Biochemist: The target is the CRISPR-associated endoribonuclease Cas2 from Pseudomonadota: MQADEVRFMWLMVFFDLPTRTKPQRRRANRFRQFLKKDGYIMLQFSVYARVCRGQDAVDKHVRRVRTSLPKEGSVRTLQVTDRQYGRMELMLGIAPKTEEIGSSQMVLL

The starting minibinder is: DEELLRQFLQELRFVLPQLLQLYPFAVQVVFDEFEDKAASGEGPSAESLRRALEKVGRDLVRDVKRNFRFQLFFYRRAVARERRRQQ

Structural biologist: Every structure and binding effect discussed here is predicted by computation, not measured.

Biochemist: Take Q21E/A26Q, in the binder's first helix. Q21 grazes the target's F45, and A26 has no stable partner. What happens?

Structural biologist: This mutant is far less likely to bind, by the model. It has no reliable placement on the target, so contacts cannot explain the drop or single out either replacement. The starting design remains our reference.

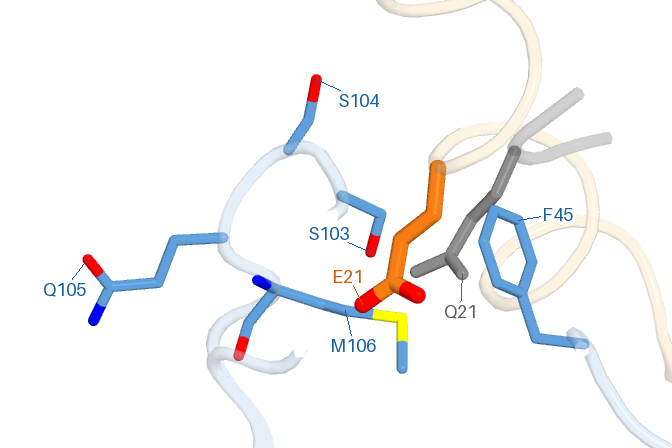
Q21E overlaid on the earlier design's pose near target F45 and M106, with the old side chain gray, the new one orange and target residues blue. Dashes in these pictures mark polar contacts in a single prediction; a bond that most other predictions lack is treated as absent in the text.

Biochemist: What about P24M/E33Q? In that same helix, P24 makes no lasting target contact and E33 brushes the target's R26.

Structural biologist: The pair is expected to help, and becomes the reference. Neither new residue holds onto the target, and binder V15 loses target L43. Removing a proline may steady the helix, but the two replacements cannot be separated.

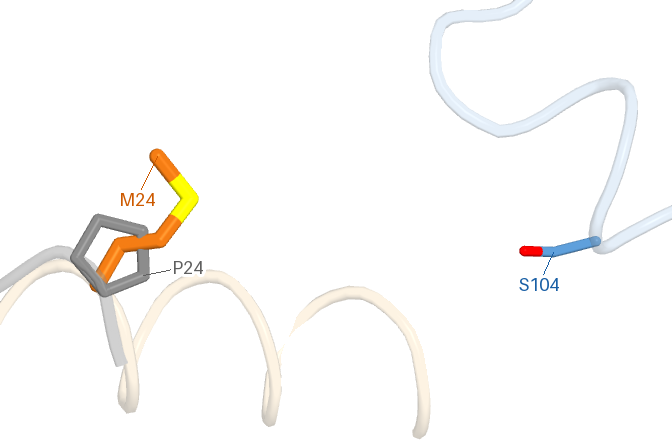
P24M, with target S104.

Biochemist: And L19I/E35H? L19 rests on the target's M42, and E35 forms a salt bridge with its K22.

Structural biologist: By the model, binding becomes less likely. Isoleucine still meets M42, but histidine only skims K22. Losing the charge pair is a plausible cause, though isoleucine's branched shape could also matter.

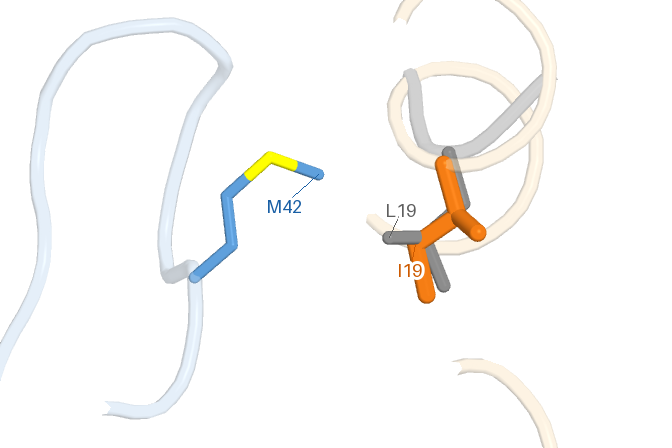
L19I, with target M42.

Biochemist: In F14I/D36Y, the phenylalanine lies against target Q44, L90 and L92, while the aspartate pairs with target K22.

Structural biologist: That is expected to hurt badly. Isoleucine keeps the leucines but misses Q44, and tyrosine finds no stable partner. Reduced packing and the broken salt bridge may both contribute.

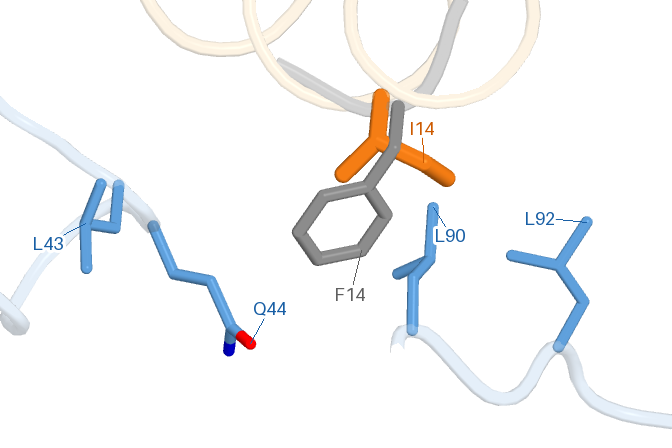
F14I, with target Q44, L90 and L92.

Biochemist: In the current reference, Q21 sits against the target's F45. How does Q21W fare?

Structural biologist: It is less likely to bind, by the model. Tryptophan contacts target M106 instead, while binder L22 picks up target M42. The bulky ring may not fit where glutamine lies.

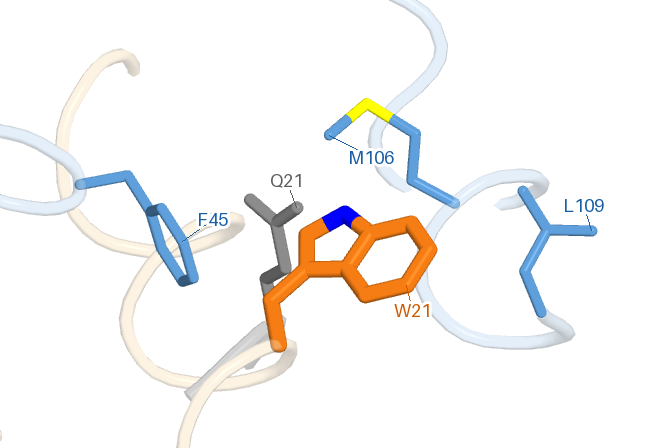
Q21W, with target F45, M106 and L109.

Biochemist: What of A26Q alone, where the alanine now just reaches the target's N29?

Structural biologist: The model makes this mutant more likely to bind, so it is the new reference. Glutamine lightly touches target N29 and Q33, while binder D63 loses its packing on target K36. A polar side chain may suit those amide neighbors, but such faint contacts explain little.

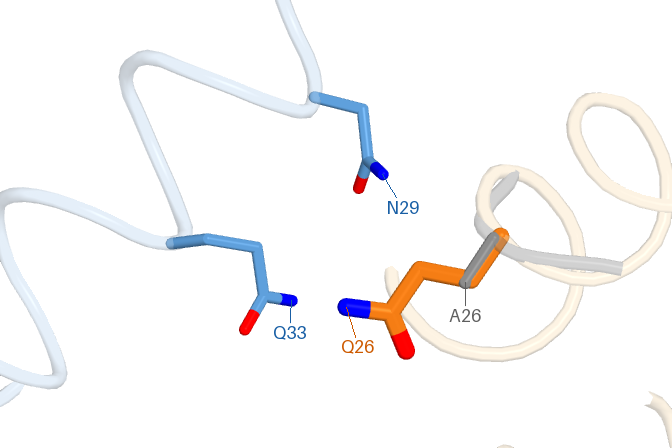
A26Q, with target N29 and Q33.

Biochemist: F14K puts a charge where the ring meets target Q44, L90 and L92. What is the effect?

Structural biologist: It is expected to hurt. Lysine retains Q44 and L90 but loses L92, and binder Q10 slips off L90. Like isoleucine, it covers only part of the patch, suggesting that a broad nonpolar ring fits best.

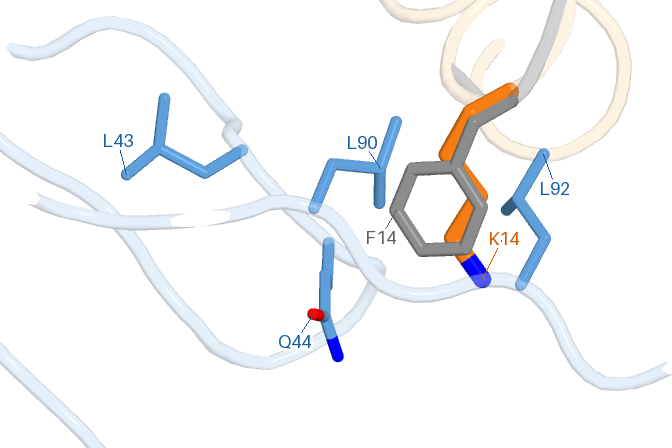
F14K, with target Q44, L90 and L92.

Biochemist: Consider L22F/Q26R. L22 nestles against target R32 and F45, and Q26 skims target N29 and Q33.

Structural biologist: This mutant is less likely to bind, by the model. Phenylalanine trades F45 for target M42, and arginine leans on Q33 but approaches the target's positive K36. Binder Y23 and D63 gain contacts with K36, yet repulsion or the altered packing may outweigh them.

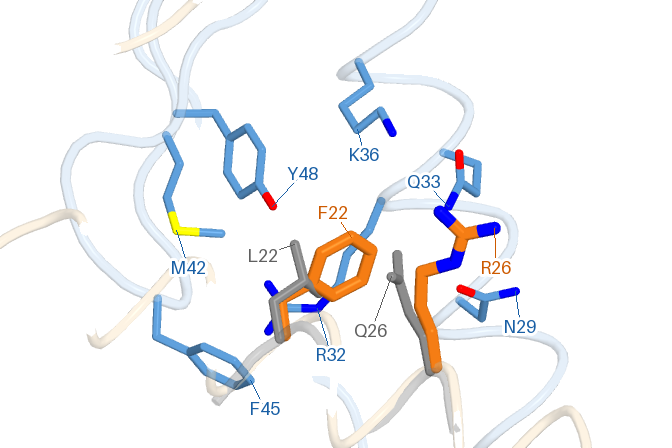
L22F/Q26R, with target R32, Q33, K36, M42 and F45.

Biochemist: And Q10W/F70I? Q10 touches target L90 and L92. F70, in the second helix, sits against target W10, I41 and Y85.

Structural biologist: Together they are expected to hurt. The new tryptophan keeps only L92, and isoleucine only I41. Binder N67 also loses its hydrogen bond to the target's M42 backbone. Lost aromatic packing is a reasonable suspect, though either replacement could be responsible.

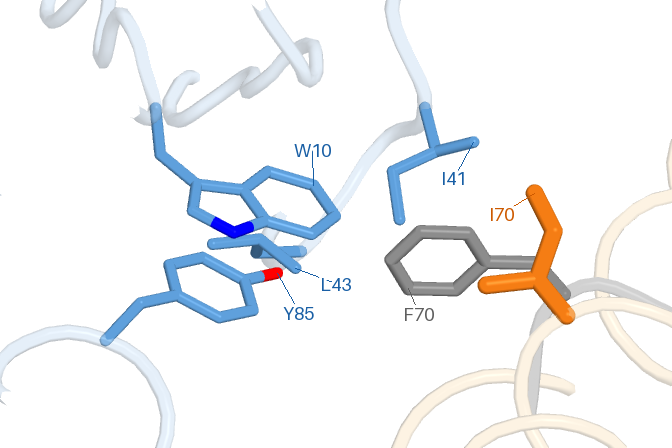
F70I, with target W10, I41 and Y85.

Biochemist: How about L22R/Q28E? L22 contacts target R32 and F45, and Q28 lies along target R25.

Structural biologist: Binding is much less likely, by the model, even though glutamate adds a salt bridge to R25. The new arginine loses F45 and stays beside R32, probably an uncomfortable place for another positive charge.

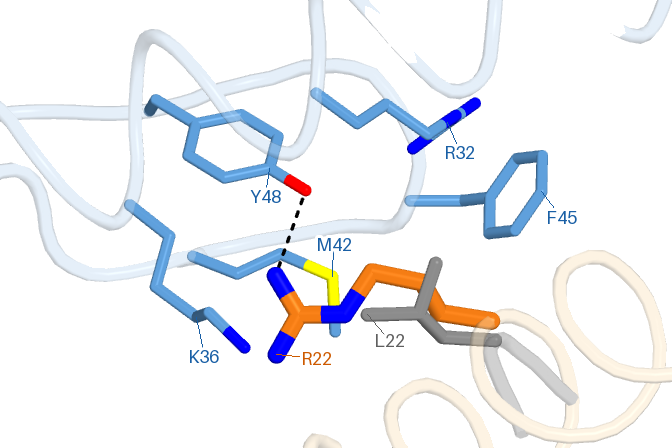
L22R, with target R32, K36 and F45.

Biochemist: L22F/N67V changes that same leucine, along with the asparagine that hydrogen-bonds to the target's M42 backbone.

Structural biologist: The combination is expected to hurt. Phenylalanine again swaps F45 for M42. Valine touches target I41, but its side chain cannot hydrogen-bond. Binder Q26 gains a bond to target Q33, while binder R66 loses one to the G39 backbone and Q10 leaves L90. Every replacement of L22 gives up F45, which may matter, though none comes alone.

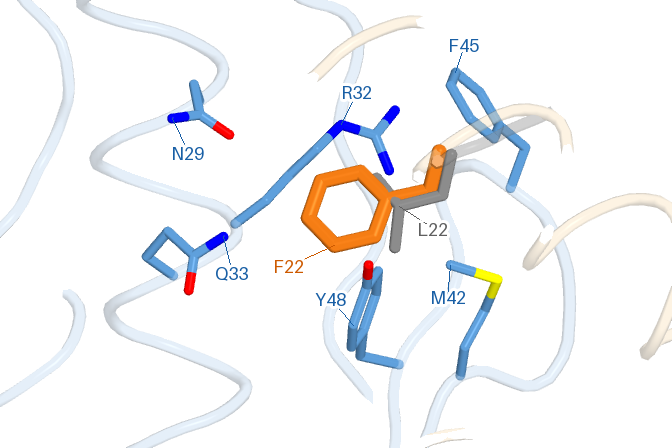
L22F, with target R32, M42 and F45.

Biochemist: What does Q33D/F74M do? The binder's Q33 has no stable partner, and F74, in the second helix, rests on target Y85.

Structural biologist: This mutant is more likely to bind, by the model, and takes over as the reference. Aspartate forms a salt bridge with target R26, while methionine keeps Y85 and adds target W10. Charge pairing and a flexible chain fitting against aromatic rings could each contribute.

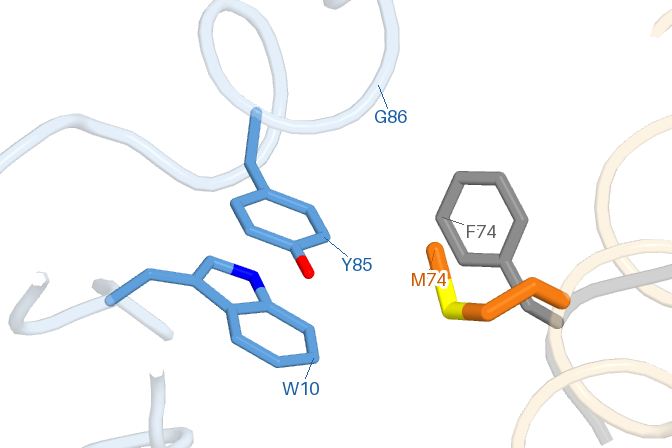
F74M, with target W10 and Y85.

Biochemist: Now F25Q/F70V. F25 lies across target T19, R25, A28 and N29, and F70 against target W10, I41 and Y85.

Structural biologist: The expected harm is large. Glutamine merely brushes target T19, R32 and F45, and valine loses Y85. Binder D63 and R66 gain contacts with target K36, but R66 loses G39 and N67 loses I41. Removing both rings probably leaves too little close packing.

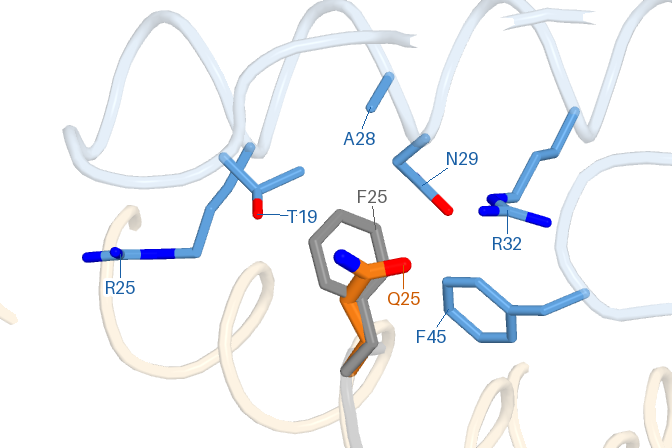
F25Q, with target T19, R25, A28 and N29.

Biochemist: And Q10L/R81E? Q10 lies on target L90 and L92, while R81, in the second helix, has no lasting target contact.

Structural biologist: The model finds it about as likely to bind as the reference, which stays. Leucine keeps the same partners and glutamate finds none, so the interface seems little altered.

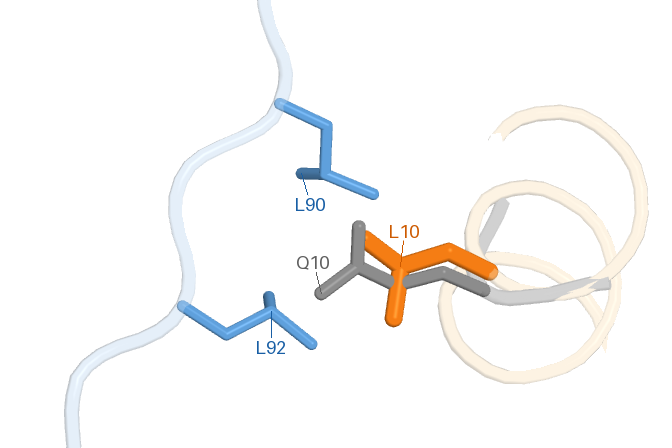
Q10L, with target L90 and L92.

Biochemist: Suppose that replacement beside the target's leucines comes as Q10L/K55G. K55, in the second helix, has no stable target partner.

Structural biologist: It is expected neither to help nor to hurt, and is not kept. Leucine again meets L90 and L92, glycine makes no lasting contact, and binder Q18 stops packing against target Q44. Extra hydrophobicity at position 10 appears to offer little.

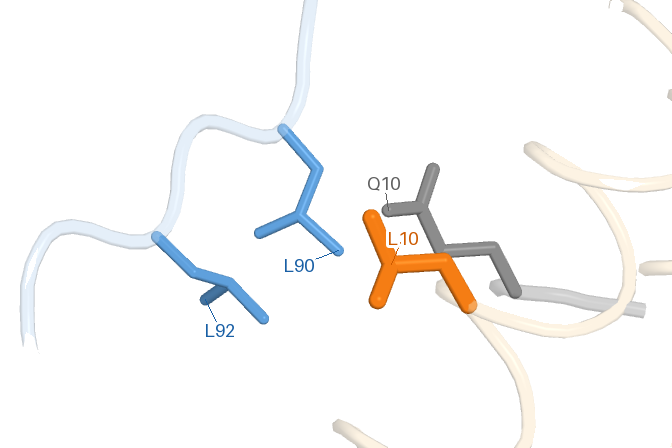
Q10L, shown beside target L90 and L92.

Biochemist: What about Q21E alone, with the glutamine lying against the target's F45?

Structural biologist: Predicted binding is essentially unchanged, so the reference stands. Glutamate keeps F45, perhaps because it shares glutamine's shape. Since this mutant also carries Q26, the earlier drop with Q21E/A26Q may depend on the rest of the sequence; the contacts don't explain it.

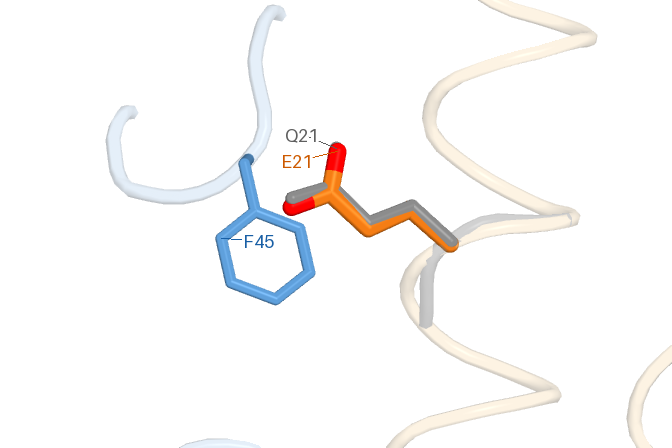
Q21E, with target F45.

Biochemist: And Q10L/S45T? Q10 touches target L90 and L92, and S45, in the binder's connecting loop, has no stable target contact.

Structural biologist: By the model, it is no more or less likely to bind, and we keep the reference. Leucine holds the same partners and threonine gains none. A salt bridge appears between binder R81 and target E5, without evident benefit.

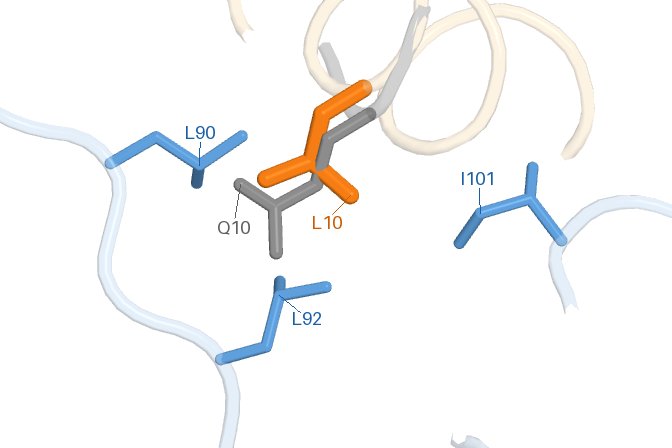
Q10L, with target L90, L92 and I101.

Biochemist: Which design comes out best overall?

Structural biologist: The one carrying P24M/A26Q/E33D/F74M relative to the start, with position 33 passing through glutamine. By the model, it is far more likely to bind than the starting design, and its interface is confidently predicted.

Its sequence is: DEELLRQFLQELRFVLPQLLQLYMFQVQVVFDDFEDKAASGEGPSAESLRRALEKVGRDLVRDVKRNFRFQLFMYRRAVARERRRQQ

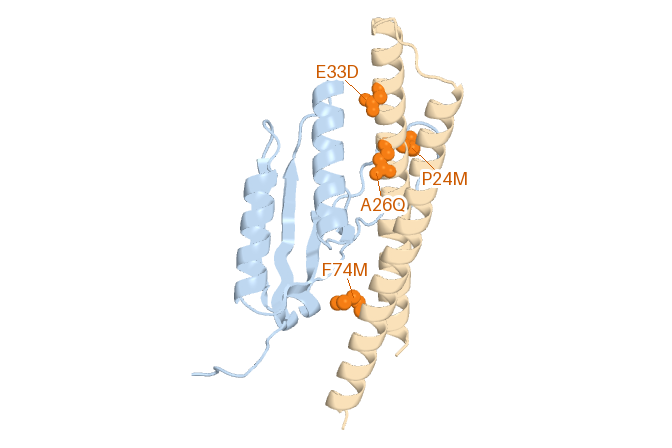
The final complex, with the target pale blue, the binder pale orange and side chains that differ from the start as orange spheres.

Biochemist: So what does this target want from a binder?

Structural biologist: The predictions favor close nonpolar packing supported by well-placed charges. On the binder's first helix, that means an aromatic F14 over target Q44, L90 and L92, V15 and L19 on M42, leucine at 22 against R32 and F45, and an aromatic F25 against the helix bearing R25 and N29. Acidic residues at binder positions 32, 33, 35 and 36 complement the target's basic K22, R25 and R26.

On the second helix, they favor F70 and M74 against target W10 and Y85, with D63 pairing with target K36 and R77 with target D82. Binder Q18, R66 and N67 supply hydrogen bonds to the target's backbone. Glutamine is preferred to alanine at 26, while position 10 accepts glutamine or leucine, and 21 glutamine or, in the best design, glutamate.

The clearest things to avoid are lysine at 14 and tryptophan at 21. With less certainty, because those replacements come in pairs, the predictions also disfavor shrinking the rings at 14, 25 and 70, replacing L22 or N67, removing the acids that face target K22, and bringing positive charge near target R32 or K36.